# Side-chain replacements in a minibinder against a clostridial DUF6673 protein

The surface in question is a mostly helical face of a DUF6673 family protein from Clostridia. It mixes small and nonpolar side chains with acidic ones, and includes a stretch rich in lysine and arginine near the end of the chain. The design meant to cover it is a 76-residue minibinder. All structures and outcomes here come from computation, not from laboratory measurement.

Target sequence: MIINLNGVELDFDMTNVDFYEKYMENADDLDVAMNTELTDTEKEDYRKVVELFRDRCVAMKGFLDKLFGEGTGETVCGVKDDVEVCLDVYVAMCEGVAHDAQRLKKKFPGMNRAQRRAEKSK

Starting binder sequence: MEPRMRRYLVNVYEYGSEDPLSRVWIEAPDDPESIREAVKAAFLEYVEENGIDEDDDNLEVTALDPRIGGVVDVDV

A model of the two together, with the target as the first chain:
Amino acid sequence: MIINLNGVELDFDMTNVDFYEKYMENADDLDVAMNTELTDTEKEDYRKVVELFRDRCVAMKGFLDKLFGEGTGETVCGVKDDVEVCLDVYVAMCEGVAHDAQRLKKKFPGMNRAQRRAEKSK
Amino acid sequence: MEPRMRRYLVNVYEYGSEDPLSRVWIEAPDDPESIREAVKAAFLEYVEENGIDEDDDNLEVTALDPRIGGVVDVDV
Repeated sequence: MIINLNGVELDFDMTNVDFYEKYMENADDLDVAMNTELTDTEKEDYRKVVELFRDRCVAMKGFLDKLFGEGTGETVCGVKDDVEVCLDVYVAMCEGVAHDAQRLKKKFPGMNRAQRRAEKSK
Repeated sequence: MEPRMRRYLVNVYEYGSEDPLSRVWIEAPDDPESIREAVKAAFLEYVEENGIDEDDDNLEVTALDPRIGGVVDVDV
């Protein structure tokens, strides 16, 4: 599926086994960077905040580089380490992947929610 | 014990539709029951806010886990 990230069209070919493997091999580091939270004490240390923001930018650009080739992260996110831009790119990517995952779920029919709820009542 | 919070994208949609009725990010510890409870809470909030019956036969709920690029196997 084509996802447009800041005017760059990227093919997140999640049904291609080789592409999906690359996604899986690199997704955990990105998740850690984007979902790490600082404690209240750590938030008071600006150096910890700066380190986290830089780690998020590096992780987002690195993820794109590994999936689509060197330079992709810089093209999409810019040369600066702008954490707002990188976070917006991450969110847009996740929304596009979610949309594609929902599309694929429709192709593998199983019990819908109503049927599953009726089964639990037995 | 160190609960690690993860973020999941919860979609509520009509069965057979590709366009969700609602998209919300949730946080939950990385264990199946906690994720299921957080997804259920998001769904219940949506139906309450919109005056919809939670037993509506045509509603479906999915959660995306960005770490795997796919849906979480939860039953709400």

Each trial makes one replacement in the binder and is compared with the running best. At first that is the starting design, which has no reliably modelled position on the target, so its contacts are unknown.

## Trial 1: Y13F

Q: Binder Y13, in the first strand, has no known target partner. What happens when phenylalanine replaces it?

A: Predicted binding is about the same, and the replacement is not kept. The ring loses only its hydroxyl, and the binder's placement remains uncertain.

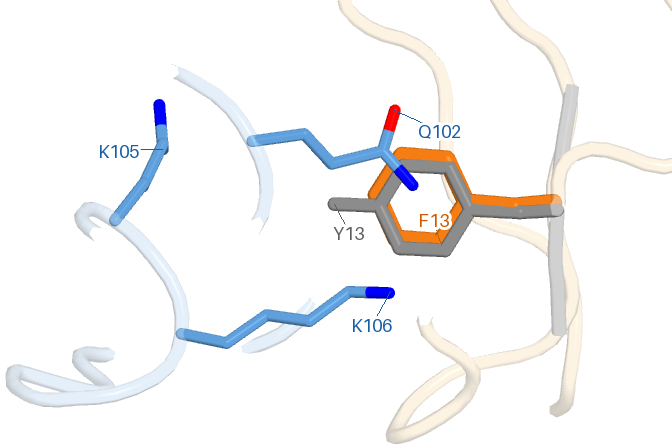
Y13F beside target Q102, K105 and K106, with the old side chain gray, the new one orange and target residues blue. In every panel, a dashed line is a polar contact in that particular model; the description keeps to bonds found in a majority of the models.

## Trial 2: D55N

Q: Does it matter if binder D55, a loop residue with unknown contacts, becomes asparagine?

A: There is no clear predicted change, so D55 stays. The amide keeps the shape and removes the charge, but no dependable complex emerges.

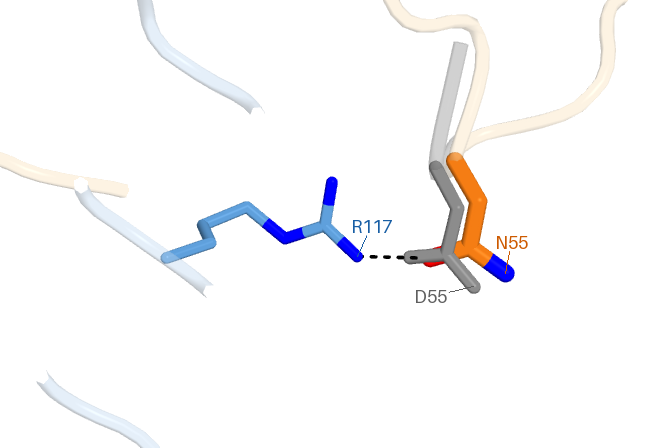
D55N shown with target R117.

## Trial 3: R6F

Q: Binder R6 lies in the first strand, with no contacts established. How does phenylalanine fare there?

A: The variant is expected to be a weaker binder and is dropped. A flexible, positive side chain gives way to a nonpolar ring, but with no settled placement, contacts cannot explain the result.

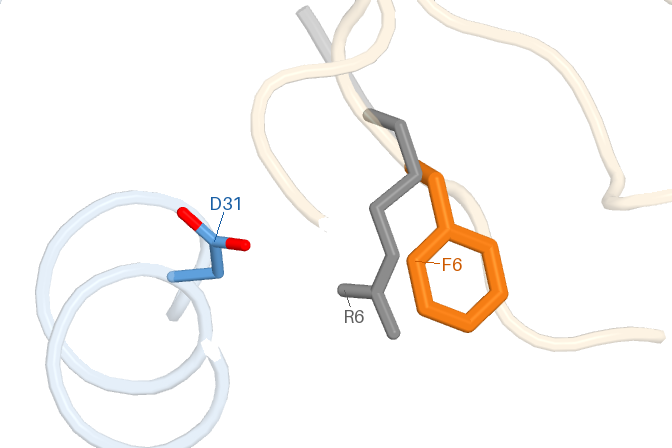
R6F shown with target D31.

## Trial 4: W25F

Q: What if binder W25, in the second strand and without a known partner, shrinks to phenylalanine?

A: This is a predicted loss, and W25 stays. The binder's position is still unresolved. The smaller ring offers less surface, which may matter to the fold or to an interface.

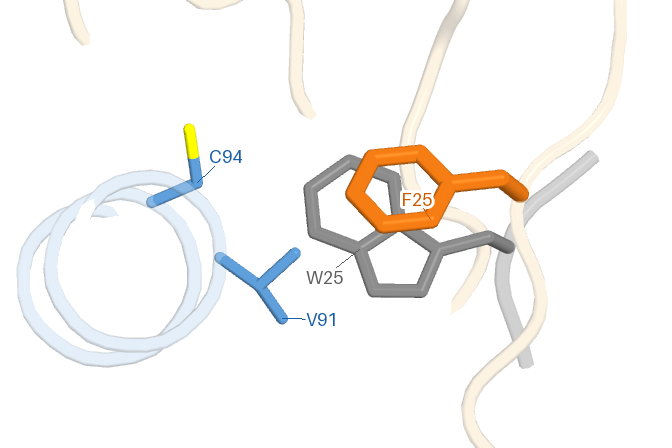
W25F shown with target V91 and C94.

## Trial 5: E18R

Q: Binder E18 sits in a loop whose contacts are unknown. What does reversing its charge with arginine do?

A: Predicted binding is weaker, so the glutamate is retained. No new contacts can be assigned. Added positive charge might suit the target's basic stretch poorly, though that is conjecture.

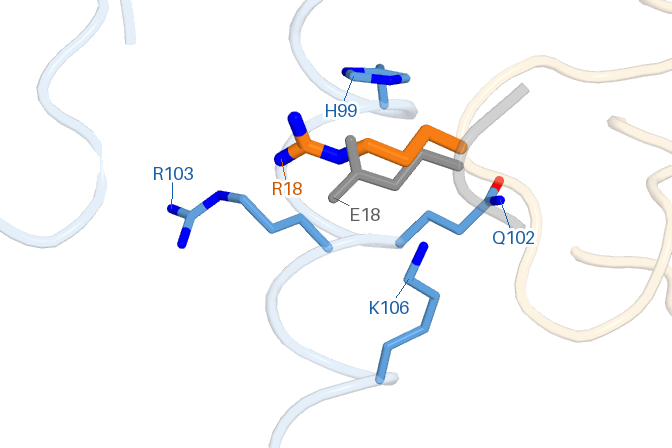
E18R shown with target H99, Q102, R103 and K106.

## Trial 6: R6N

Q: How does asparagine do in place of binder R6, the first-strand arginine with no assigned contacts?

A: It brings a predicted loss and is set aside. The complex remains ill defined. Since a nonpolar ring and a small amide both fall short, arginine's charge or reach may be useful here.

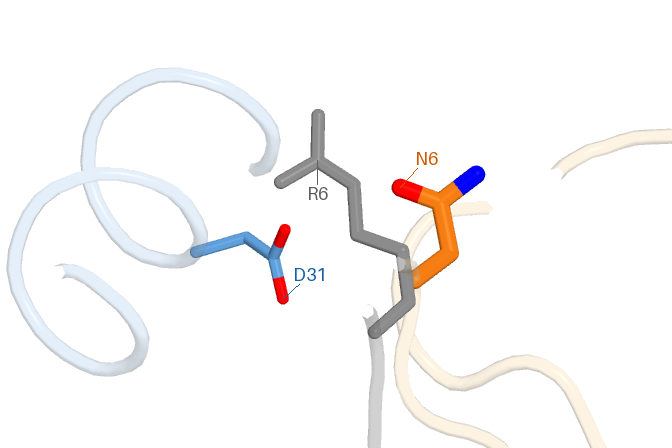
R6N shown with target D31.

## Trial 7: R7Q

Q: Neighbouring binder R7 also has no established partner. What follows when it becomes glutamine?

A: Predicted binding holds roughly level, and the running best is unchanged. Glutamine is long and polar but neutral, and the binder still finds no definite site.

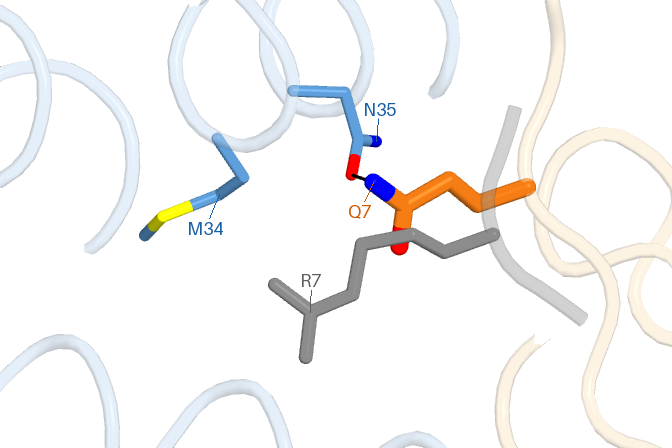
R7Q shown with target M34 and N35.

## Trial 8: Y13R

Q: What happens if binder Y13, its contacts still unknown, trades its ring for arginine?

A: The result is expected to be a weaker binder, so Y13 remains. There is no trustworthy interface to inspect, but the tolerance of phenylalanine suggests that this strand position prefers an aromatic ring.

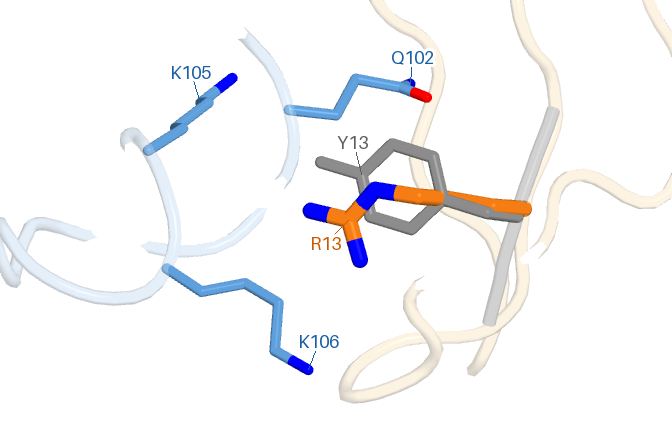
Y13R shown with target Q102, K105 and K106.

## Trial 9: D19N

Q: Binder D19 is a loop residue with no known target contact. What is the effect of neutralizing it to asparagine?

A: The prediction is essentially unchanged, and the replacement is not carried forward. With the binder's position still in doubt, this says little about the charge's role in a complex.

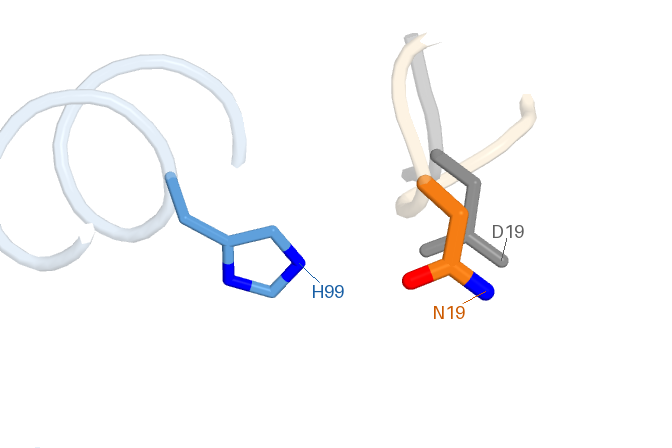
D19N shown with target H99.

## Trial 10: E60Q

Q: What does glutamine do in place of binder E60, a third-strand residue whose partners are undetermined?

A: Predicted binding is weaker, and E60 is kept. No contacts can be trusted here. The two side chains are nearly the same size, so the missing negative charge is a plausible cause.

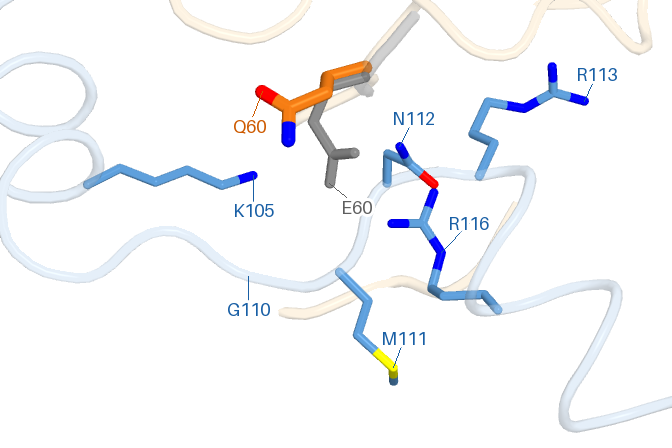
E60Q shown with target K105, G110, M111, N112, R113 and R116.

## Trial 11: L59E

Q: Binder L59, also in the third strand, has no assigned contacts. How does glutamate fare in its place?

A: The replacement is a predicted loss and is discarded. It yields no reliable placement. One possibility is that leucine supports the binder's own nonpolar packing, which a charged group would disturb.

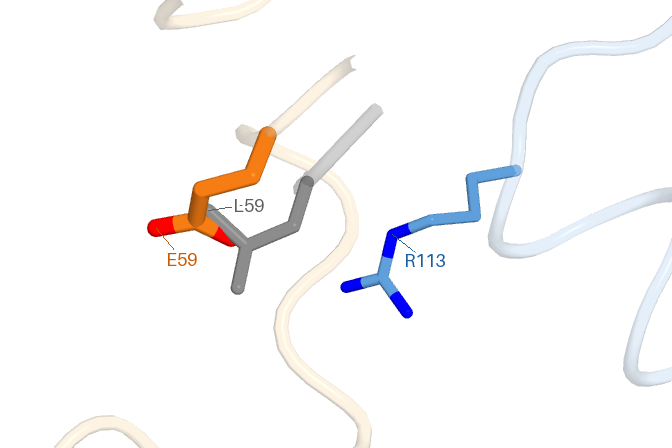
L59E shown with target R113.

## Trial 12: L59Q

Q: And if binder L59, still without a known partner, becomes uncharged glutamine?

A: This variant is also expected to be a weaker binder, so leucine stays. Contacts again offer no explanation. Both polar replacements lose ground, which points to the loss of nonpolar character more than to charge.

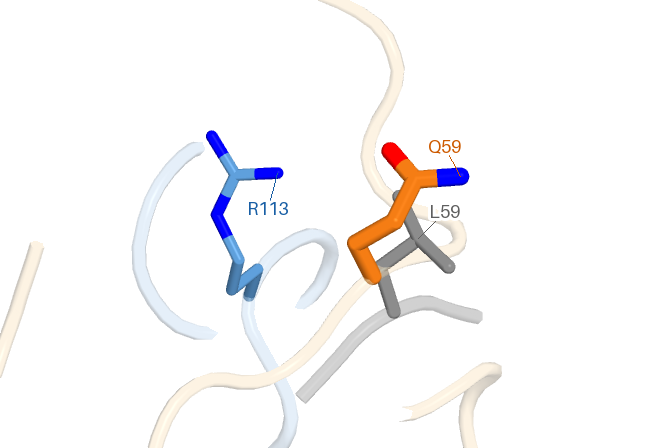
L59Q shown with target R113.

## Trial 13: V71F

Q: Binder V71 lies in the fourth strand, with no contacts established. What happens when it grows to phenylalanine?

A: Predicted binding is much stronger, and V71F becomes the running best. The binder now has a well-defined position, with F71 resting against target A98, A101, Q102 and K105.

Alanines leave room on a helix surface, and the stems of glutamine and lysine can flank a ring. Phenylalanine probably fills this shallow space as the shorter valine cannot, anchoring the binder.

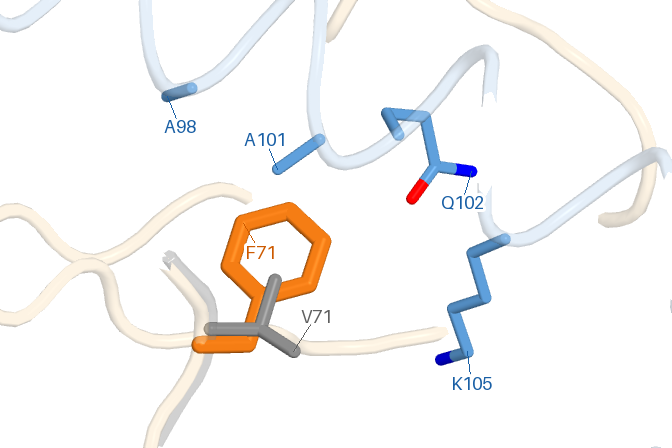
V71F shown with target A98, A101, Q102 and K105.

## Trial 14: L64K

Q: In the running best, binder L64 in the third strand nestles against target C94, V97 and A98. What does lysine do there?

A: It causes a large predicted loss and is not kept. K64 still touches target C94 and forms a salt bridge with target D31, but no longer meets V97 or A98. Binder R6 loses its own salt bridge to D31, and binder P66 loses its backbone hydrogen bond to target Y23 and its contact with C94. Binder E2 gains contacts with target T39 and the backbone of D40.

The likely lesson is that new polar contacts do not make up for putting a charge on a nonpolar patch and unsettling its surroundings.

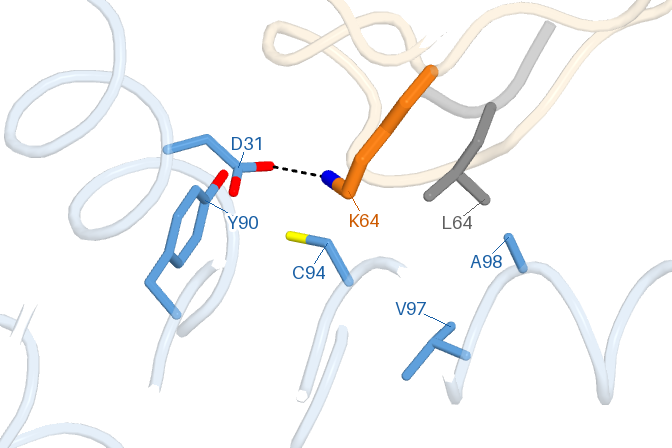
L64K shown with target D31, Y90, C94, V97 and A98.

## Trial 15: E60S

Q: Binder E60 now lies against target N112 and R113, hydrogen bonds to the R113 backbone and forms a salt bridge with target R116. What if it is shortened to serine?

A: Predicted binding is weaker, so E60 stays. S60 makes no lasting contact with the target. Binder D57 also loses touch with target A114, and binder V76 loses its backbone hydrogen bond to target R117.

Serine lacks both reach and charge. Glutamine, which has the reach, also fared worse in the starting design, so this basic stretch seems to call for the carboxylate.

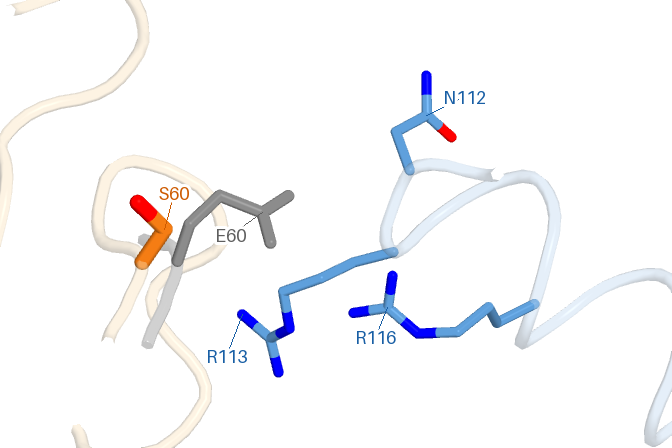
E60S shown with target N112, R113 and R116.

## Trial 16: F71M

Q: Binder F71 covers target A98, A101, Q102 and K105. How does methionine compare?

A: The variant is expected to be a weaker binder, and F71 is retained. M71 reaches the target alanines but not Q102 or K105, and binder Y15 loses its hydrogen bond to the backbone of target G110. Valine and methionine are both nonpolar, so phenylalanine's advantage probably lies in its broad, flat ring.

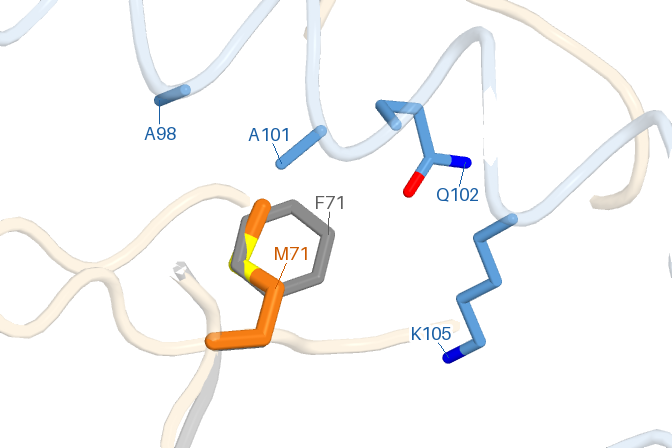
F71M shown with target A98, A101, Q102 and K105.

## Trial 17: R67N

Q: Binder R67, in a loop, leans against target D31. What follows from replacing it with asparagine?

A: A large predicted loss follows, and R67 stays. N67 keeps the contact with D31 and adds a hydrogen bond to it. Binder Y13 gains a hydrogen bond to target Q102, while binder Y15 loses the one to target G110.

These contacts do not explain so large a drop. Arginine's positive charge may complement the acidic target surface around D28 and D31, even without a direct salt bridge.

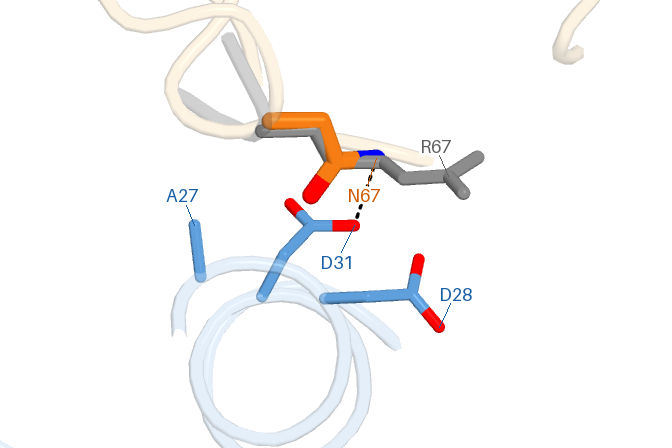
R67N shown with target A27, D28 and D31.

## Trial 18: Y13W

Q: In the running best, binder Y13 rests against target Q102. What happens with tryptophan there?

A: This is a predicted gain, and Y13W joins V71F in the running best. W13 still lies against Q102. Binder E18 gains contact with target H99, and binder R23 forms a salt bridge with target E95. The hydrogen bonds from binder Y15 to target G110 and from binder D19 to target H99 are lost.

The larger ring may seat this side of the binder more favorably. That would fit the earlier tolerance of phenylalanine and the predicted loss with arginine, although those trials preceded V71F.

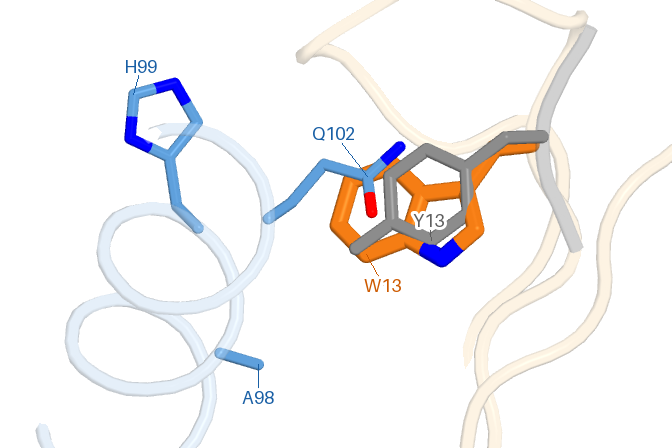
Y13W shown with target A98, H99 and Q102.

## The final design

The best design overall carries Y13W and V71F. It has a confidently modelled interface and is expected to be a much stronger binder than the starting design.

Final binder sequence: MEPRMRRYLVNVWEYGSEDPLSRVWIEAPDDPESIREAVKAAFLEYVEENGIDEDDDNLEVTALDPRIGGFVDVDV

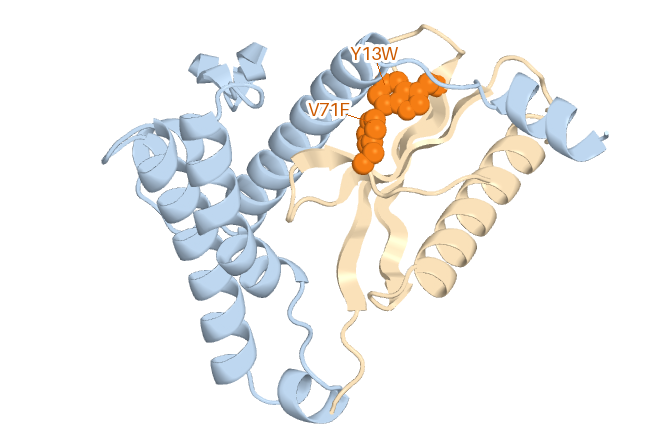
The final complex, with the target pale blue, the binder pale orange and the side chains that differ from the start as orange spheres.

## What this target wants from a binder

The predictions favor nonpolar and aromatic side chains along the target helix running from V91 to K105. Binder position 71 does best with phenylalanine over target A98, A101, Q102 and K105, and position 13 with tryptophan against Q102. Binder L64 suits the patch of target C94, V97 and A98, and binder W25 covers target V91 and C94.

Around this core, the predictions favor complementary charges. Binder E60 pairs with target R116 and binder E18 with target K106, while binder R6 and R67 meet target D31. Support for R6, E18 and W25 is less direct, since they were replaced only before the binder had a defined position. The same holds for binder L59, which seems to need a nonpolar side chain despite making no target contact in the final model.

The predictions argue against a charge at binder position 64, smaller or more flexible side chains at 71, arginine at 13 and polar residues at 59. They also argue against giving up the charges at 6, 18, 60 and 67, even when the replacement offers a new hydrogen bond.